# Tuning an antibody against an ImmA/IrrE metallo-endopeptidase

The target is an ImmA/IrrE family metallo-endopeptidase from *Leuconostoc mesenteroides*, or possibly one domain of it.

Target sequence: MNNIIEKILEEYKRNGVIVLEATSLSPDVPDIADLISRQVVINTNSKYSTQLPFRLAHELMHIIHGNQNTHRMVAYHNYDISNPHEIKANKEAVEFLFNMYSSENNELNWISFMNMYGVPSFMENKVKFLIENMIK

Starting antibody Fv: VH: QITLKESGPTLVKPTQTLTLTCTFSGFSLSTIGMAVSWIRQPPGKALEWLALIMFIGFTSNNPSLKSRLTVTKDTSKNQVVLTMTNMDPVDTATYYCARLDSMVADDYWGQGTLVTVSS VL: DIQMTQSPSSLSTSVGDRVTITCRASQGIKKVLAWYQQKPGKAPKLLIYEASKLQSGVASRFSGSGSGTDFTFTISSLQPEDVATYFCQQHFRFPHTFGQGTKLEIK

Predicted complex (target, then binder):
Amino acid sequence: MNNIIEKILEEYKRNGVIVLEATSLSPDVPDIADLISRQVVINTNSKYSTQLPFRLAHELMHIIHGNQNTHRMVAYHNYDISNPHEIKANKEAVEFLFNMYSSENNELNWISFMNMYGVPSFMENKVKFLIENMIK
Amino acid sequence: QITLKESGPTLVKPTQTLTLTCTFSGFSLSTIGMAVSWIRQPPGKALEWLALIMFIGFTSNNPSLKSRLTVTKDTSKNQVVLTMTNMDPVDTATYYCARLDSMVADDYWGQGTLVTVSS
Amino acid sequence: DIQMTQSPSSLSTSVGDRVTITCRASQGIKKVLAWYQQKPGKAPKLLIYEASKLQSGVASRFSGSGSGTDFTFTISSLQPEDVATYFCQQHFRFPHTFGQGTKLEIK
């Protein structure tokens, strides 16, 4: 848990991204990325507390790969899976976390990966695809 | 017709808590990207950013004022409230609220309210 | 914190002159900089946003340029009604700091 978060935060530092902690928000308020200033607001009261590695990776993907010319602020919300920007960020976040996992582990288990990195269940097929392509 | 107006006491004594209300119309703080800023200006001096509150409820306060500042909102009433504790004569200033859309610029300002801190 | 340094602190010049005011950020802020005009007893008025974009209803003699750390505000031909104090402000990162201001007067 802490080793995983530390490695993700190292990638934040490499990309000049600052994390701000919001400690007084409602549990259902999403995390936010500021694509111009490269800052991420993390809701420490989030009802998705076990998904913190995925949430950090997701917001980082918005900053690194997002189009700041069209919008500055992005708010992540799990039910907004029809939004192309969120779909792209989700896939990129899983790929980023999987590369970290596969570099640290010789045996790849999709259940362990999803549990360790807090990957949402709706990304299961993407995870299985990544493992399948690594073995082949 | 976007308007903002500051209201609250114009005279407070040292150590008292100041509570100012920003009432606005012509926009909603529930709109994505919307925020309200608080800014002050001591007589004859520069503008000083105090705090803001965003549409999601996230707040940021000027670190030079530490925990003296609290900002809350009531979106249904189109109001934002600034609370500033332990007032001192150096806090005498005109206090403004302003609209900040998508973190671009404070484009609409209230007229300001002068708050004097003295015995 | 990002410090905003404005210069000059005051300026006295003639009607019709070109006026230049600079603002320097202590670290890069891209183009996330605004310029305001403030007349005595009034709230600031936004003139320029995103370093160079003119706010609606603002006279075309006002302009801005710059990116990163160095920004310039220009009045192409000073008018009597432009007597005011001018401030820059960055919205790149919290706190959203202002410059110290430039007081513009007519000789």

The site on the target combines strand residues, including Leu20, Ile32, Gln39 and Val41, with loops bearing Val29, Ile36, His71, Arg72 and Met73. Numbering runs sequentially along each chain and follows no antibody scheme. All structures and outcomes here are computed, not measured in a laboratory.

Each variant is compared with the parent, the best design so far. The starting antibody has no reliable modelled pose, so its contacts are unknown.

## CDR-L3, CDR-H2 and CDR-H3

Does the antibody bind better with light-chain R93E, which reverses a charge in CDR-L3? No, it is predicted to bind worse. The pose stays uncertain, so no contact explains the loss.

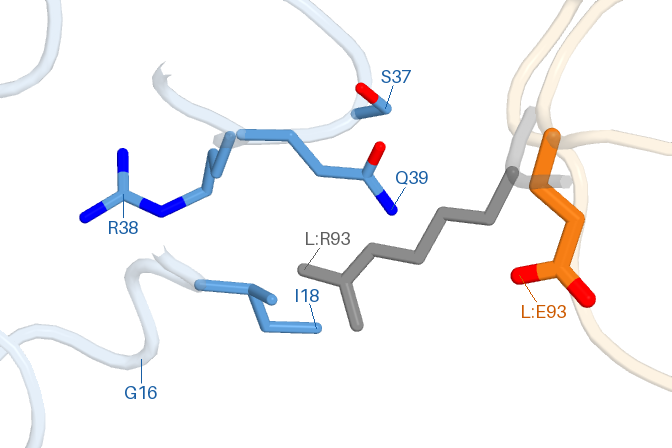
Light-chain R93E is shown with the old side chain gray, the new one orange, and target residues including Ser37, Arg38 and Gln39 blue. These views use one predicted model apiece and draw its polar contacts as dashes; a bond that most other predictions lack is treated as absent in the text.

What is heavy-chain F58R, in CDR-H2, likely to do to binding? It is expected to diminish it. Trading an aromatic ring for a flexible, charged side chain may remove useful nonpolar surface, though there is no dependable pose to check.

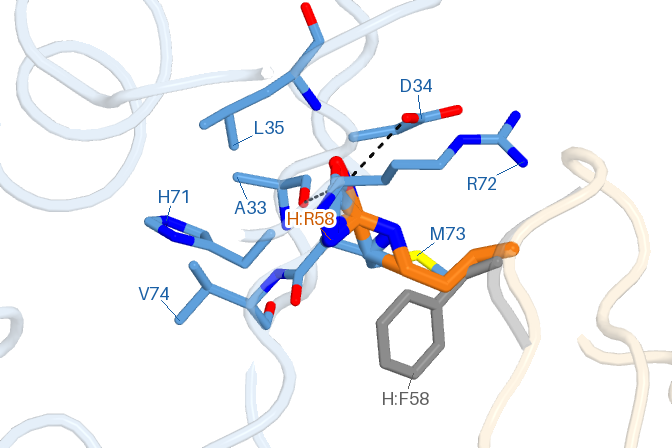
Heavy-chain F58R is shown near target Asp34, Arg72 and Met73, with the parent laid onto the variant's pose.

Does light-chain F92Q, which replaces a CDR-L3 ring with an amide, weaken or strengthen the association? It weakens it in the prediction. The pose is unresolved, so a need for the ring is only an inference.

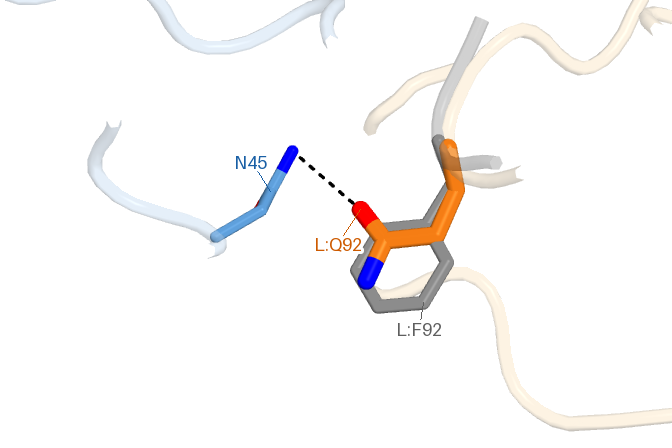
Light-chain F92Q is shown near target Asn45, with the parent laid onto the variant's pose.

Is heavy-chain G57D, in CDR-H2, positive, negative or null for predicted affinity? It is most likely negative. No contacts can be assigned, but glycine may permit a turn that aspartate strains.

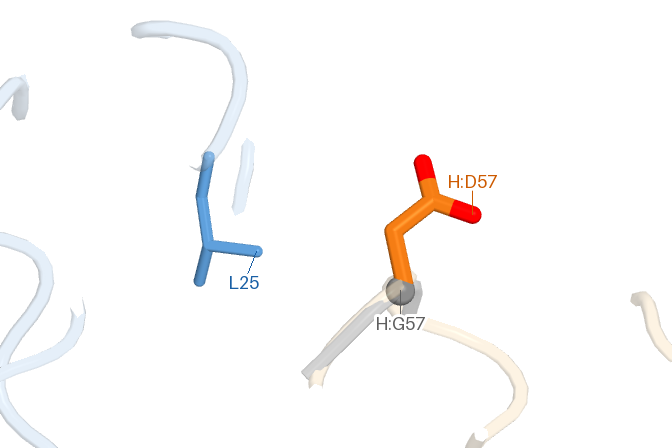
Heavy-chain G57D appears beside target Leu25.

Is binding up, down or flat after heavy-chain S102D/light-chain F92Q, which pairs an acid in CDR-H3 with the amide in CDR-L3? Predicted binding is down, again without a trustworthy pose. F92Q is unfavorable alone, so the aspartate's own effect is unknown.

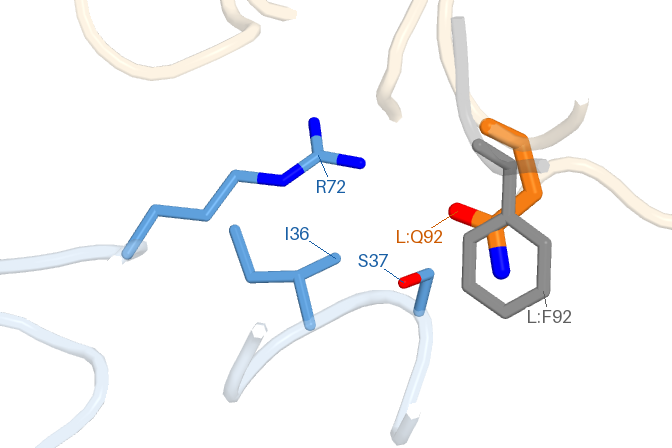
Light-chain F92Q, one of the pair, appears with target Ile36, Ser37 and Arg72.

Does the antibody bind better with light-chain H91V, which puts a small nonpolar side chain in CDR-L3? No, predicted binding is about the same, and the parent stays. The pose remains unsettled, but the histidine ring seems dispensable in this background.

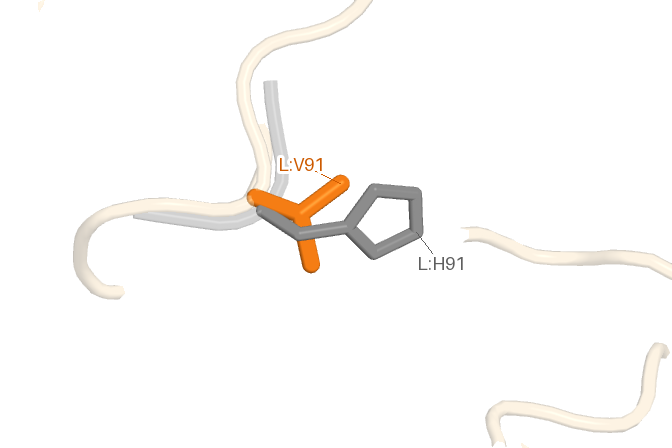
Light-chain H91V is shown with no target residue close enough to draw.

What is heavy-chain M103Y, in CDR-H3, likely to do to binding? It is predicted to diminish it. A bulky ring may fit less easily than flexible methionine, although no reliable contacts support that reading.

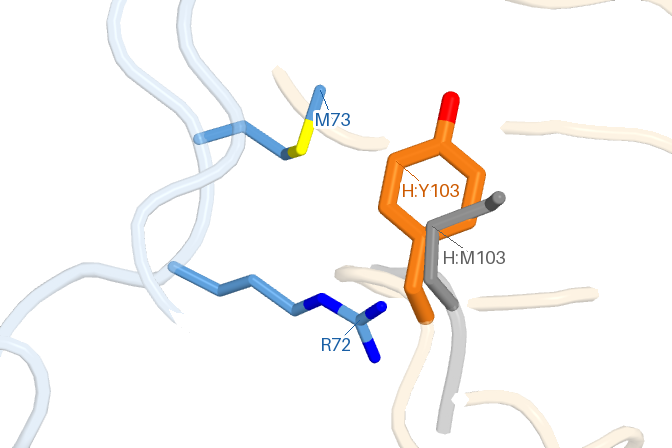
Heavy-chain M103Y appears with target Arg72 and Met73.

Does heavy-chain I56G, which removes a CDR-H2 side chain, weaken or strengthen the association? It weakens the modelled association. The pose is still uncertain, but lost hydrophobic surface and a looser loop are both plausible causes.

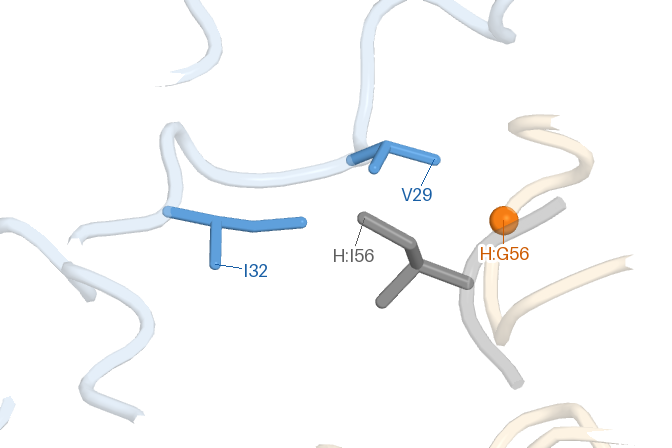
Heavy-chain I56G appears with target Val29 and Ile32.

## CDR-L3 and CDR-H1

Is light-chain P95T, in CDR-L3, positive, negative or null for predicted affinity? It is most likely positive, and this variant becomes the parent. The antibody now takes a well-defined pose, yet Thr95 makes no consistent contact with the target. The benefit is probably indirect: removing proline's backbone constraint may let neighboring residues settle against the site.

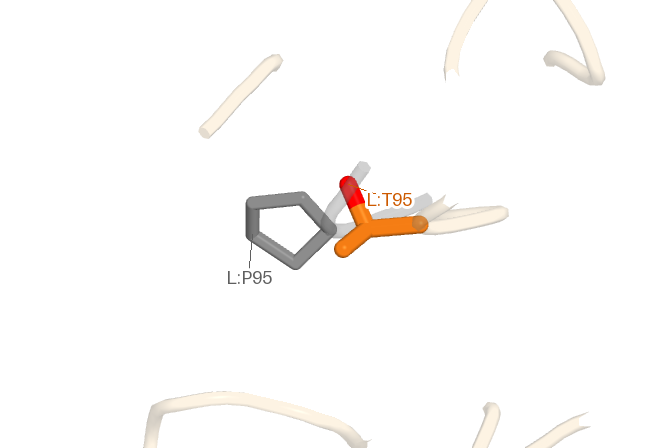
Light-chain P95T is shown with no target residue within drawing distance.

In this parent, light-chain His91 and Phe92 both make backbone hydrogen bonds to target Arg72, and Phe92 rests against target Ile36 and Ser37. Is binding up, down or flat after light-chain H91W/F92S? Predicted binding is sharply down, and the pose is no longer reliable. Tryptophan may crowd the loop while serine gives up the ring's packing, but their effects cannot be separated.

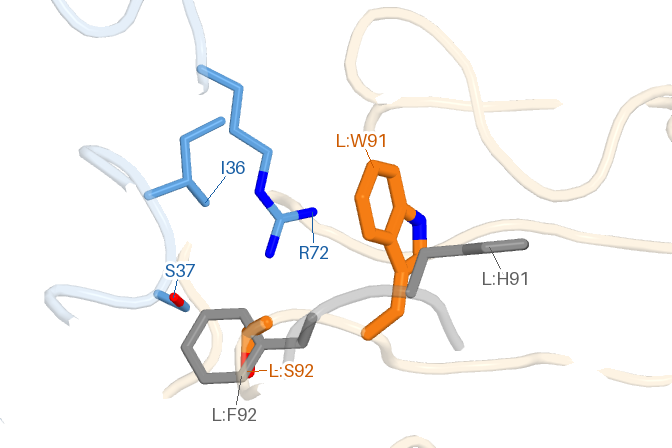
Light-chain H91W/F92S appears with target Ile36, Ser37 and Arg72.

Heavy-chain Ile32, in CDR-H1, has no persistent contact with the target. Does the antibody bind better with I32A? No, computed binding is about the same, and isoleucine stays. Alanine also finds no steady partner, which probably explains the indifference. Elsewhere, a hydrogen bond from light-chain Lys30 to target Gln68 disappears at no evident cost.

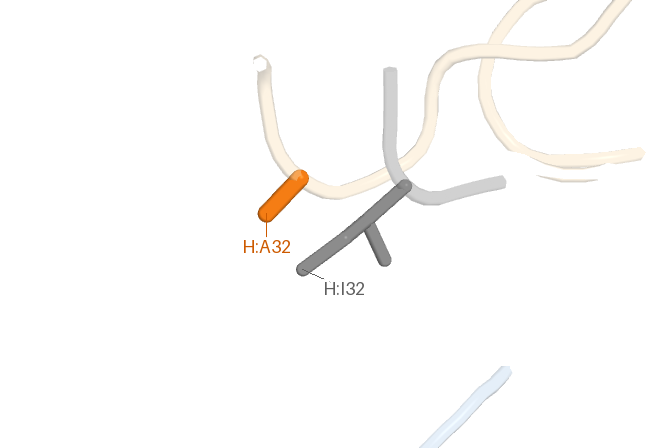
Heavy-chain I32A is shown with no target residue near enough to include.

Light-chain Phe94 lies against target Leu20, Gln39, Val41 and Met73. What is F94L likely to do to binding? It is expected to diminish it, and the pose becomes uncertain. Leucine is still hydrophobic, so this largely nonpolar patch seems to need the reach and flat face of the ring.

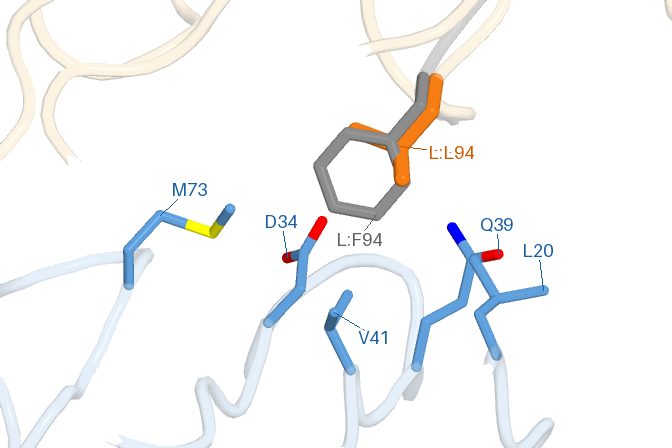
Light-chain F94L appears with target Leu20, Asp34, Gln39, Val41 and Met73.

Light-chain Phe92 touches target Ile36 and Ser37, with a backbone hydrogen bond to Arg72. Does F92Y weaken or strengthen the association? It weakens it in the prediction. Tyrosine keeps all those contacts, so they do not explain the loss. Its added hydroxyl may be awkward to accommodate.

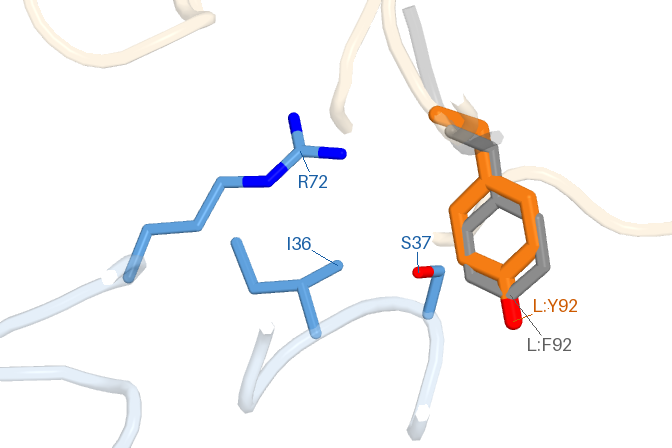
Light-chain F92Y appears with target Ile36, Ser37 and Arg72.

Light-chain Arg93 leans on target Gln39. Is R93P positive, negative or null for predicted affinity? It is most likely negative, and by a wide margin. No dependable pose remains. Proline removes the long side chain and restricts the backbone, which could displace both flanking phenylalanines. The earlier loss with glutamate suggests that arginine itself may also matter.

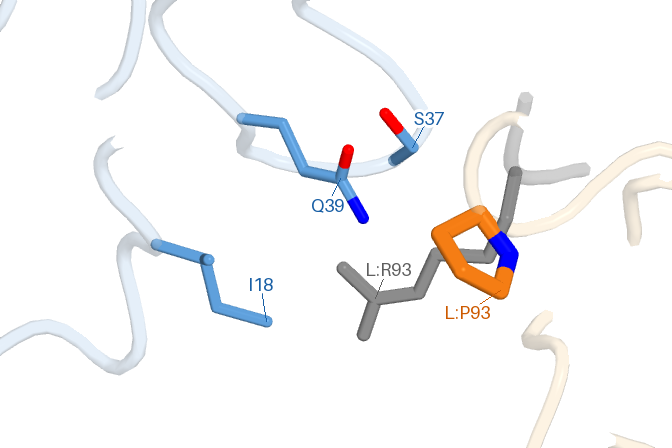
Light-chain R93P appears with target Ile18, Ser37 and Gln39.

## CDR-H2 and CDR-H3 at the target's loops

Heavy-chain Ile56 sits against target Val29 and Ile32, while heavy-chain Ser102 only grazes target Arg72. Is binding up, down or flat after I56L/S102F? Predicted binding is up, and both substitutions pass into the parent.

Leu56 keeps isoleucine's partners and adds target Pro30. Phe102 lies against target Arg72 and Met73 and makes a backbone hydrogen bond to Arg72, while heavy-chain Met103 loses its own backbone bond to Arg72 and its contact with Met73. Heavy-chain Ile32 now reaches target Tyr76, and heavy-chain Phe55 reaches target Ala75. Broader nonpolar packing plausibly explains the gain, but neither substitution can be credited alone.

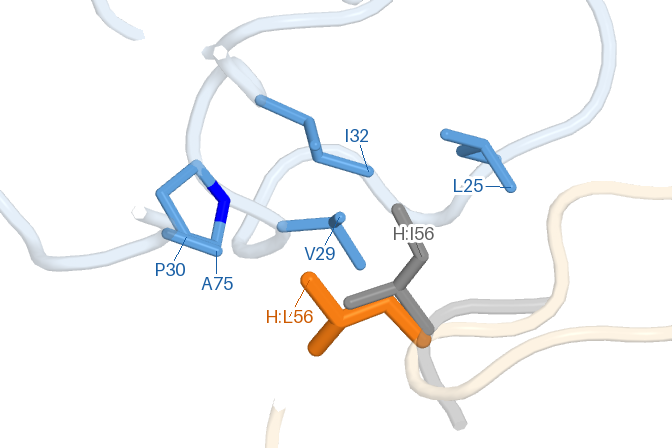
Heavy-chain I56L, one of the pair, appears with target Leu25, Val29, Pro30, Ile32 and Ala75.

Heavy-chain Met103 now rests on target His71 and Arg72. Does the antibody bind better with M103D? Yes, it is predicted to bind better, and the variant becomes the parent. Asp103 stays against target His71 and forms hydrogen bonds to it and to the backbone of Arg72. A short carboxylate appears to suit these donors, and the nearby positive charge may help. Tyrosine, unfavorable here in an earlier parent, can also form hydrogen bonds but is much larger and uncharged.

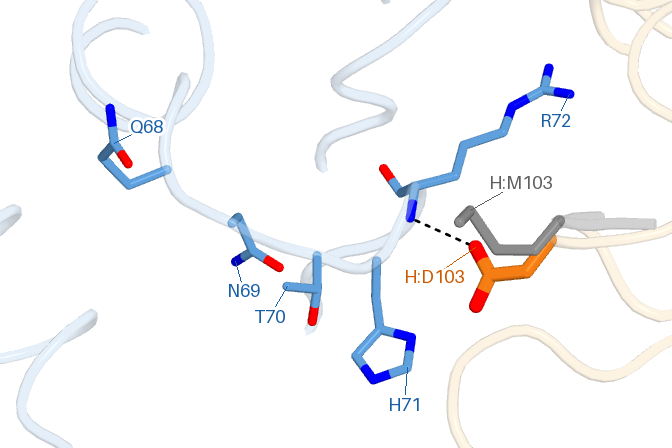
Heavy-chain M103D appears with the target stretch from Gln68 to Arg72.

## CDR-L1 beside target Ile36

Light-chain Lys30 donates a hydrogen bond to the backbone of target Ile36. What is K30E likely to do to binding? It is predicted to do essentially nothing, so lysine stays. Glutamate loses the bond and only brushes Ile36, which suggests that the bond contributes little, perhaps because water can replace it.

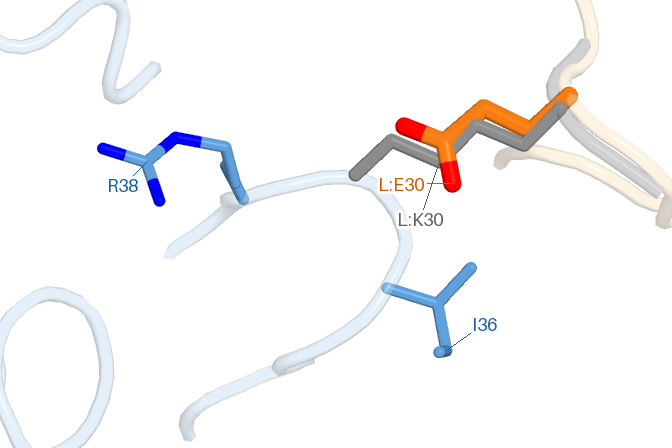
Light-chain K30E appears with target Ile36 and Arg38.

## The whole interface

The best design carries light-chain P95T and heavy-chain I56L/S102F/M103D. It is predicted to bind far better than the starting antibody, and its interface is modelled with confidence.

Final sequence: VH: QITLKESGPTLVKPTQTLTLTCTFSGFSLSTIGMAVSWIRQPPGKALEWLALIMFLGFTSNNPSLKSRLTVTKDTSKNQVVLTMTNMDPVDTATYYCARLDFDVADDYWGQGTLVTVSS VL: DIQMTQSPSSLSTSVGDRVTITCRASQGIKKVLAWYQQKPGKAPKLLIYEASKLQSGVASRFSGSGSGTDFTFTISSLQPEDVATYFCQQHFRFTHTFGQGTKLEIK

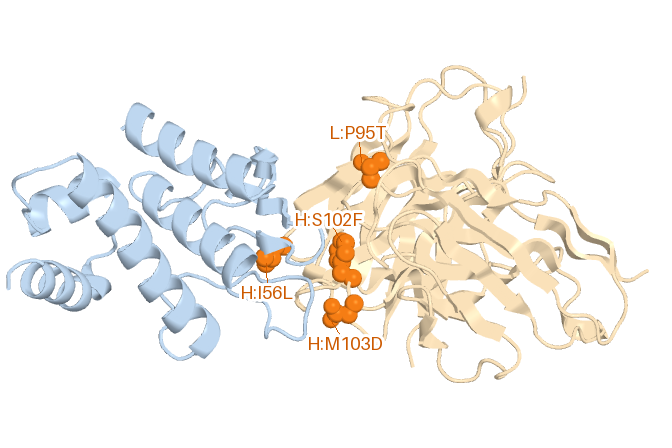
The final complex is shown with the target pale blue, the antibody pale orange, and the side chains that differ from the start as orange spheres.

On the light chain, the predictions favor phenylalanines in CDR-L3. Phe94 covers target Leu20, Asp34, Gln39, Val41 and Met73, while Phe92 meets target Ile36 and Ser37. Between them, Arg93 lies on target Gln39, and backbone hydrogen bonds from positions 91 and 92 hold target Arg72. Threonine is preferred to proline at 95, apparently for loop shape.

On the heavy chain, they favor hydrophobic side chains alongside a short acid. Leu56 meets target Val29 and Pro30, Phe58 meets target Ala22 and Val41, and Ile32, Phe55 and Phe102 gather around target Met73. Asp103 supplies the hydrogen bonds at target His71 and Arg72.

The predictions argue against leucine at light-chain 94, glutamine or even tyrosine at 92, and proline or glutamate at 93. Judged on the less certain starting structure, they also disfavor glycine at heavy-chain 56, aspartate at 57, arginine at 58 and tyrosine at 103.